Student: The target is thioredoxin from Eubacteriales, possibly one domain of it.
Target sequence: MSAITITEENFTQKTKGSIPLLVDFWAPWCGYCRAIAPAVEQLAQDYESRIIVGKINIDEQMKIAEKYQIMTIPTLILFKDGNASQPLVAPKNRSQIETWLKEQGVQLD
Starting binder sequence: QLSLKELLDIFRKNFMKEQYKKYFEEKGGGVSFEDIDESKIQFNVFEYLKKKKIIKKIYKKLNQ

Predicted complex (target, then binder):
Amino acid sequence: MSAITITEENFTQKTKGSIPLLVDFWAPWCGYCRAIAPAVEQLAQDYESRIIVGKINIDEQMKIAEKYQIMTIPTLILFKDGNASQPLVAPKNRSQIETWLKEQGVQLD
Amino acid sequence: QLSLKELLDIFRKNFMKEQYKKYFEEKGGGVSFEDIDESKIQFNVFEYLKKKKIIKKIYKKLNQ
């Protein structure tokens, strides 16, 4: 399953599901956001039964970015059991994201 | 006459230029220990979004 686009229209529905939602806050003009995008997509495909992966374009979804106090991009937040995690700022690679997900209580097998 | 899209594109490009300038000043200067982050992703997203909202508000007033 590929990463899905998150907007104000579907945000509440997607954050309230039983499967944790991993959100990538990004923008098209952000070079490092593009550099980590393949790793984020791989996670969406490899862990499709464990997490849902969503992408929020902060340039288009300004209210969501403000609500979660996004200071810089890329930033990942996990939504699990109705709660937002502490942010993971500027992840360098897939392995760092996986380690962080495990710290948040996600079973990756 | 510039459209809102064109105004926001100009704003974005200038904002990006200033963020990269700050990064390269730190790398080229080596004078301060103030920001050792090697990442180019230290954009001030709050400032960016705040200014973007102001531009949109002004544009709306000028075209009412």
All structures and binding outcomes discussed here are computed, and none has been measured in a laboratory.
The first candidate changes L to K at position 49, in the binder's second helix. How does it do?

Tutor: It ranks far lower than the starting design, which remains the working design. L49 rests against I58 and M62 of the target, both oily side chains. With lysine there, the model finds no reliable placement, so no new contacts can be read. A likely reason is that a charged group is a poor match for that greasy surface.

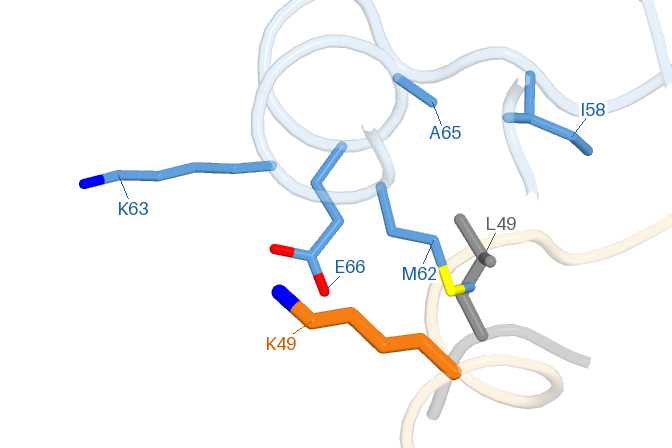
Close-up of L to K at position 49, with the old side chain gray, the new one orange and target residues I58, M62, K63, A65 and E66 blue. Dashes in these pictures mark polar contacts in a single prediction; the description keeps to bonds found in a majority of the models.

Student: Next come two substitutions together: I to V at position 41, in a loop, and K to S at position 52, in helix 2. What happens?

Tutor: The pair scores below the working design, which stays unchanged. I41 only grazes the target's T72, whereas K52 forms a salt bridge with D59, hydrogen-bonds to that residue's backbone and lies along M62. The variant has no dependable pose. Serine carries no charge to pair with D59, which may matter here, but the two changes aren't separated.

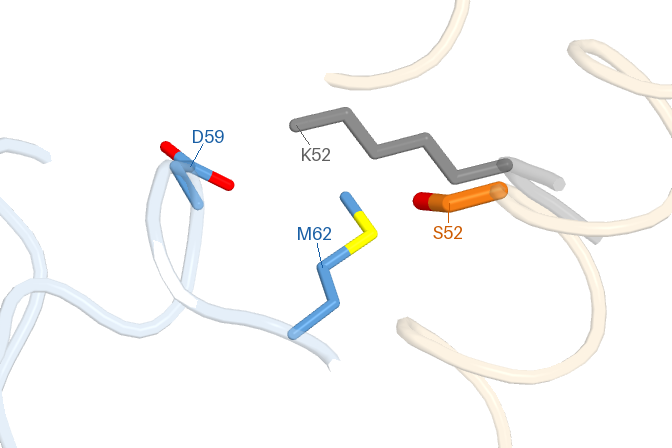
Close-up of K to S at position 52, with target residues D59 and M62.

Student: What if L becomes A at position 49 and K becomes F at position 52?

Tutor: This candidate is predicted to destabilize the complex, so the working design stands. L49 covers I58 and M62, and K52 holds D59. Alanine offers less oily surface and phenylalanine has no charge, so either change could plausibly hurt. The new side chains can't be placed with confidence, and the blame can't be divided.

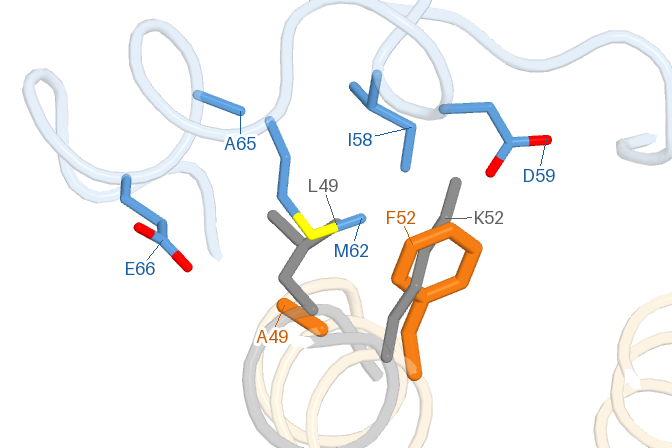
Close-up of L to A at position 49 and K to F at position 52, with target residues I58, D59, M62, A65 and E66.

Student: Now the same two positions with other residues: L to V at 49 and K to E at 52.

Tutor: The modelled interaction gets much weaker, and the working design is kept. Valine is still oily, only smaller than leucine. Glutamate is the more drastic change: it puts a negative charge where K52 had paired with the negative D59, so repulsion is a reasonable inference. Again the pose is unreliable, and neither substitution is tested alone.

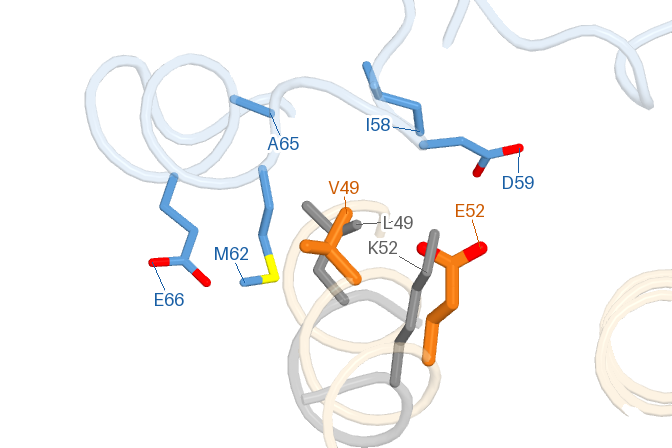
Close-up of L to V at position 49 and K to E at position 52, with target residues I58, D59, M62, A65 and E66.

Student: Moving to helix 1, R becomes Y at position 12, while in a loop E becomes Y at position 38. Does the pair help?

Tutor: No, it is computed to be strongly unfavorable, and the working design doesn't change. R12 lies against the target's W29, and E38 makes only slight contact with Y32. Tyrosine could in principle sit against either aromatic ring, so the contacts don't explain the size of the drop. The model gives no trustworthy placement for either new side chain.

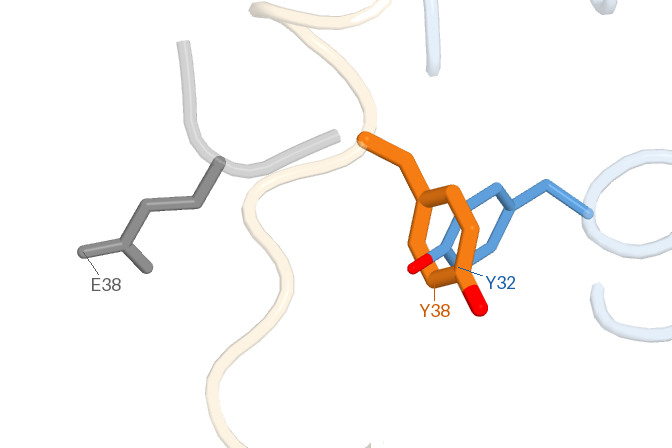
Close-up of E to Y at position 38, the variant laid onto the earlier design's pose, with target residue Y32.

Student: The next candidate has one substitution, V to W at position 45, at the start of helix 2.

Tutor: It ranks far below the working design and isn't carried forward. V45 nestles among I70, M71, T72 and I73, and its backbone hydrogen-bonds with the backbone of M71. Tryptophan is oily too, so bulk is the likelier problem: a compact residue is replaced by a very large one. No confident arrangement emerges to show where the ring would go.

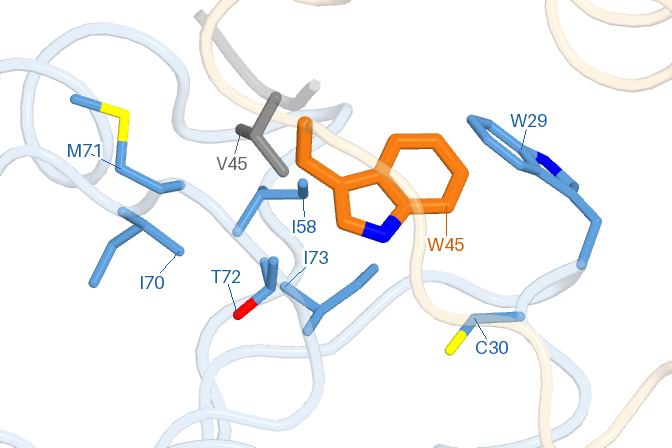
Close-up of V to W at position 45, with target residues W29, C30, I58, I70, M71, T72 and I73.

Student: Positions 12 and 38 return, with R to K at 12 and E to M at 38. Is that gentler?

Tutor: It still scores below the working design, which is retained. Lysine keeps the positive charge of R12, the residue resting on W29, so loss of charge there can't be the explanation. Methionine does remove the negative charge of E38, but that residue has only a faint contact with Y32. The contacts leave the cause open, and the new pose is uncertain.

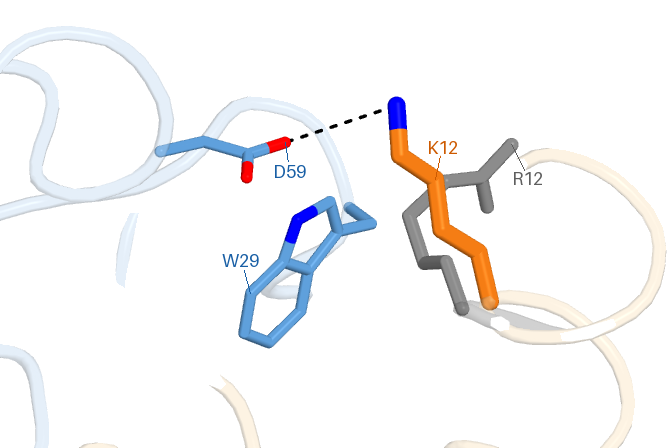
Close-up of R to K at position 12, with target residues W29 and D59.

Student: How about Q to D at position 42, in the loop, with F to Y at position 46, in helix 2?

Tutor: The pair is predicted to destabilize the complex badly, so it is dropped. Q42 merely brushes T72, while F46 lies on M71. Tyrosine adds a polar hydroxyl to a ring that faces an oily methionine, and aspartate brings a new negative charge. Either might cost something, but the contacts can't say which, as the pose isn't reliable.

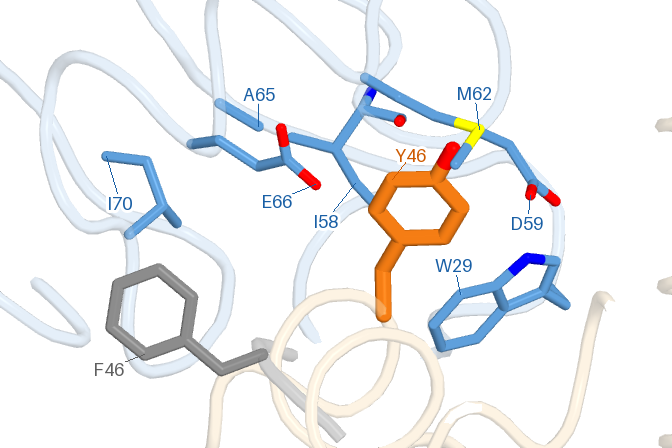
Close-up of F to Y at position 46, the variant laid onto the earlier design's pose, with target residues W29, I58, D59, M62, A65, E66 and I70.

Student: Position 52 again, alone this time: K to R.

Tutor: This one ranks higher and becomes the working design. R52 keeps the salt bridge with D59, the hydrogen bond to its backbone and the contact with M62, and now also lies against D59. Arginine preserves the positive charge, which probably suits this acidic spot. Elsewhere, F15 gains contact with W29, Q42 reaches Y32 and T72, and V45 loses M71 as a packing partner.

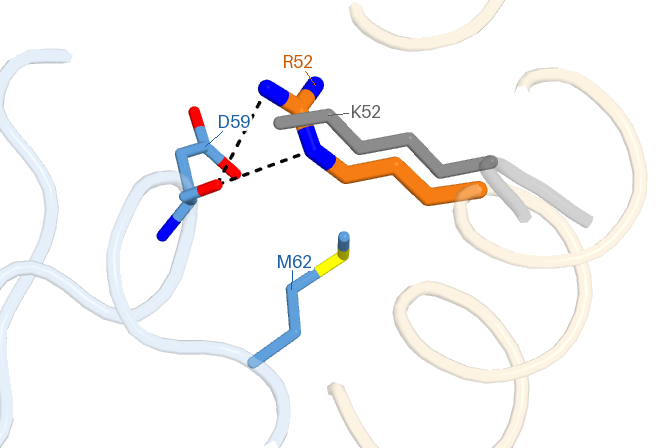
Close-up of K to R at position 52, with target residues D59 and M62.

Student: On that new background, F becomes M at position 15, in helix 1, and E becomes D at position 38.

Tutor: The modelled interaction gets far weaker, and the arginine version remains the working design. F15 lies against W29, and methionine would replace that aromatic ring with a flexible chain. E38 lightly touches G31 and Y32; aspartate has the same charge but is shorter. Neither change is isolated, and the model offers no firm pose to settle the matter.

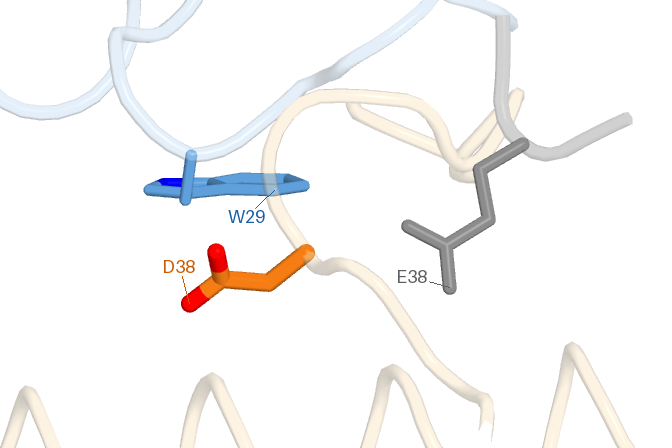
Close-up of E to D at position 38, the variant laid onto the earlier design's pose, with target residue W29.

Student: Two loop substitutions follow: E to S at position 38 and N to F at position 44.

Tutor: They are computed to be highly unfavorable together, so nothing is carried forward. Both original residues have only light contacts, E38 with G31 and Y32, N44 with M71 and T72. Such small contacts don't account for so large a drop. The candidate's own pose is too uncertain to help.

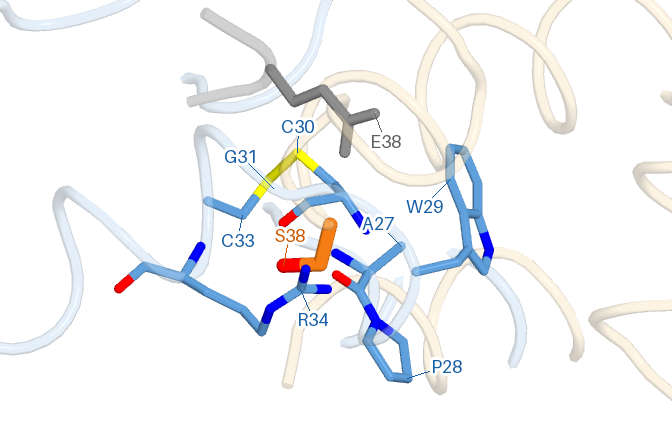
Close-up of E to S at position 38, the variant laid onto the earlier design's pose, with target residues A27, P28, W29, C30, G31, C33 and R34.

Student: What about F to I at position 43, in the loop, along with V to T at position 45?

Tutor: The candidate ranks far lower, and the working design holds. Here the pose is clear enough to compare. F43 touches W29, C30 and I73; I43 keeps only W29, and its backbone bond shifts from I73 to T72. T45 keeps the backbone bond with M71 and gains a side-chain one to I73's backbone, yet loses its packing against I58, I70 and I73. The lost oily contact may outweigh the added hydrogen bond, though the pair can't be split.

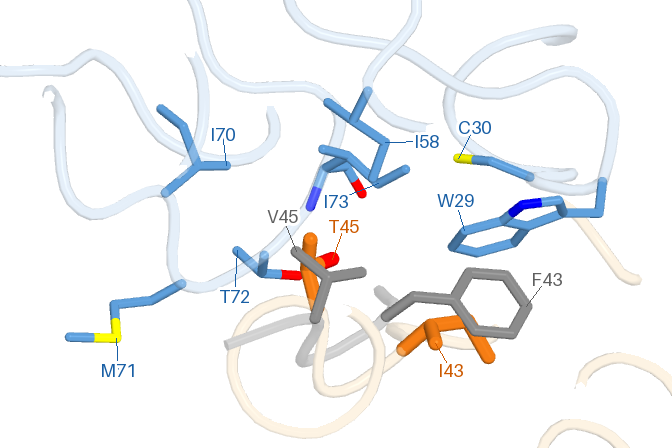
Close-up of V to T at position 45 and F to I at position 43, with target residues W29, C30, I58, I70, M71, T72 and I73.

Student: Position 43 comes up once more, now F to L, joined by F to L at position 11 in helix 1.

Tutor: This pair scores above the working design and replaces it. L43 retains everything F43 had: W29, C30, I73 and the backbone hydrogen bonding with I73. Position 11 has no steady contact with the target before or after. V45 even loses I70, so the contacts don't explain the gain, and it can't be credited to either leucine.

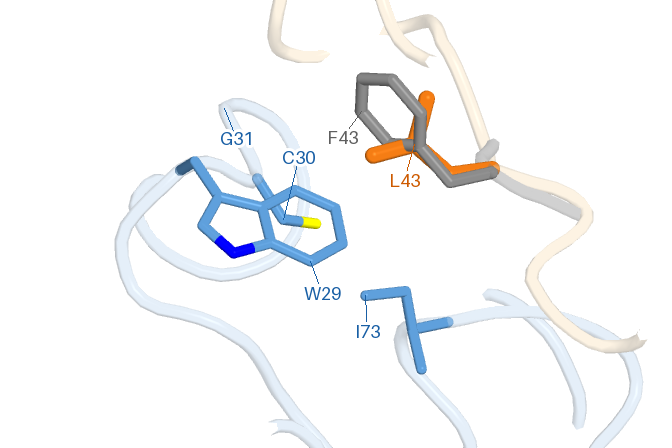
Close-up of F to L at position 43, with target residues W29, C30, G31 and I73.

Student: Then M to L at position 16, in helix 1, with I to V at position 41.

Tutor: The pair is predicted to stabilize the complex, and it becomes the working design. L16 sits on W29 just as M16 did, and V41 skims Y32 as I41 did. Oily residues replace oily residues, with no visible change in contacts, so the source of the improvement stays unknown.

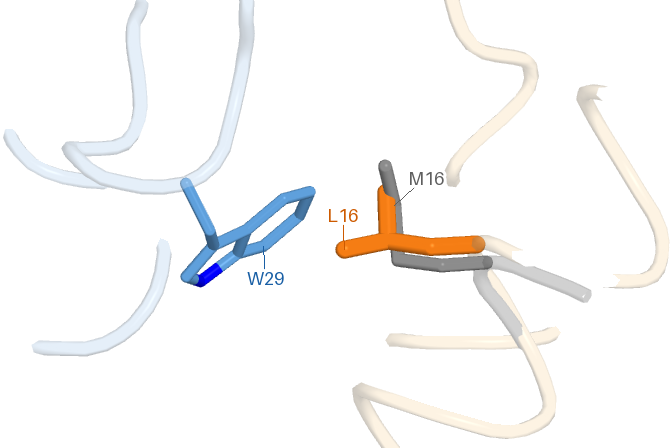
Close-up of M to L at position 16, with target residue W29.

Student: Next, E to F at position 38 and R to N at position 52.

Tutor: Its rank falls a long way, and the working design is kept. In this background E38 forms a salt bridge with R34 and a backbone hydrogen bond with Y32, while R52 pairs with D59. Both replacements are uncharged, so losing two salt bridges is a plausible cause. The uncertain pose can't confirm it or weigh one against the other.

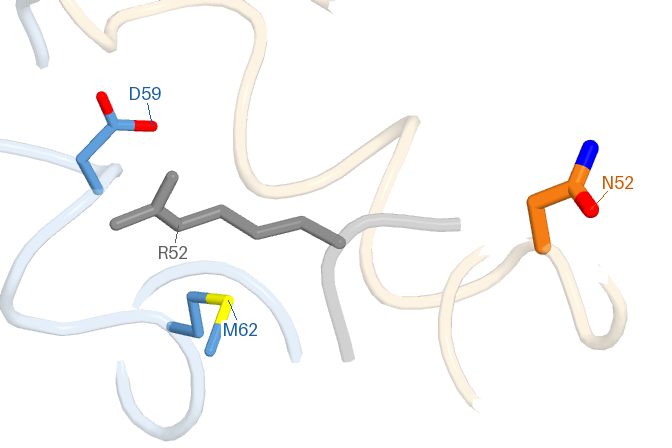
Close-up of R to N at position 52, the variant laid onto the earlier design's pose, with target residues D59 and M62.

Student: And Q to P at position 42 with N to F at position 44?

Tutor: The modelled interaction becomes much weaker, so the working design stays. Q42 now touches Y32, T72 and A90, while N44 has slight contact with M71 and T72. Proline stiffens the backbone and lacks glutamine's polar side chain, which may disturb this loop. Phenylalanine's share is unknown, and no dependable pose is available.

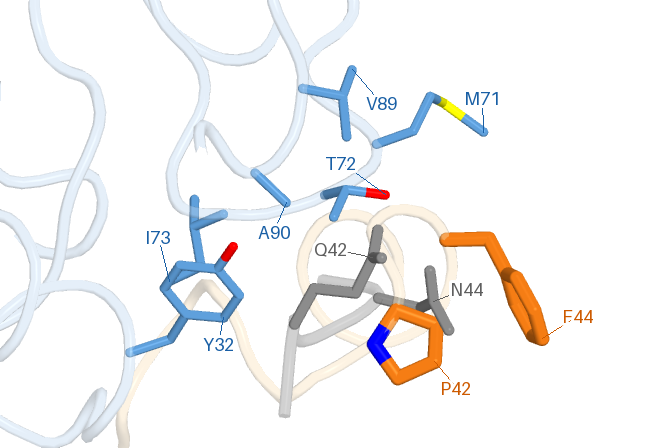
Close-up of Q to P at position 42 and N to F at position 44, the variant laid onto the earlier design's pose, with target residues Y32, M71, T72, I73, V89 and A90.

Student: Suppose Q to P at position 42 is paired instead with K to I at position 56, in helix 2.

Tutor: That candidate also lands far below the working design and isn't adopted. Proline again replaces Q42 and its contacts with Y32, T72 and A90. K56 rests against M62, which isoleucine might also be expected to suit, so the contacts give no clear case against it. The pose is unreliable, and the two effects remain tangled.

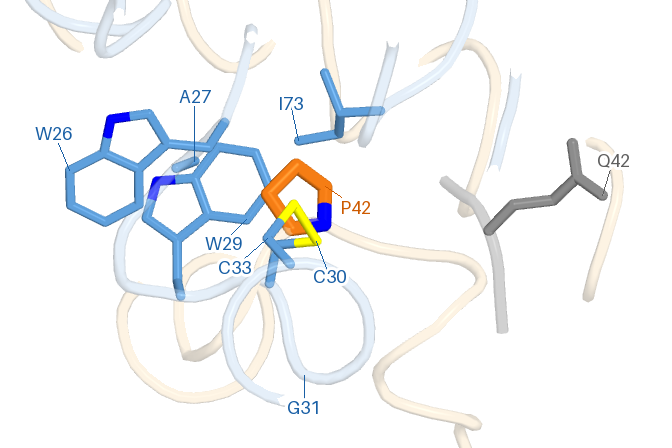
Close-up of Q to P at position 42, the variant laid onto the earlier design's pose, with target residues W26, A27, W29, C30, G31, C33 and I73.

Student: Which design finishes best?

Tutor: The one carrying R52, L11, L43, L16 and V41, which is computed to rank far above the start.
Final binder sequence: QLSLKELLDILRKNFLKEQYKKYFEEKGGGVSFEDIDESKVQLNVFEYLKKRKIIKKIYKKLNQ

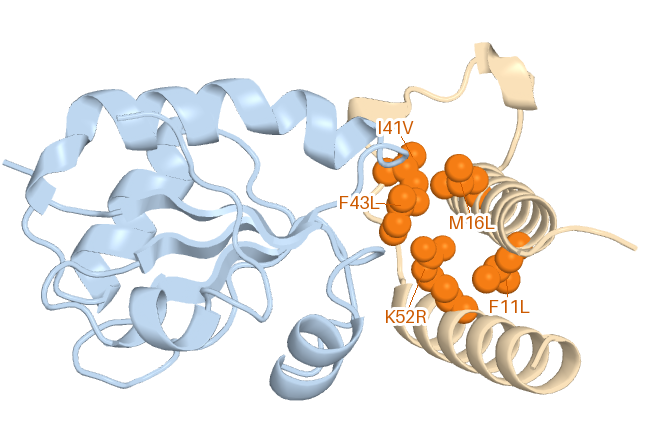
The whole final complex, target pale blue and binder pale orange, with the side chains that differ from the start as orange spheres.

Student: So what does this target want from a binder?

Tutor: The predictions favor an oily strip with charges placed around it. L49 should stay leucine against I58 and M62: lysine alone fares far worse there, and alanine and valine also lose, though only alongside changes at 52. Position 45 favors compact, oily valine near I58, T72 and I73; tryptophan alone does badly, and threonine loses in a pair. F46 covers M71, and tyrosine there is doubtful. Around W29, the predictions support L43, L16, F15 and R12, though every test of those positions was paired.

Position 52 needs a positive charge for D59. Arginine beats lysine on its own, while serine, phenylalanine, glutamate and asparagine all appear in losing pairs. K53 pairs with the target's E66, and Y48 hydrogen-bonds to D59; neither was varied, so keeping them is the cautious choice. In the loop, keep E38, which pairs with R34, and Q42: every replacement tried at either position sits in a losing pair. Avoid proline at 42 and be wary of phenylalanine at 44, remembering that neither was tested alone.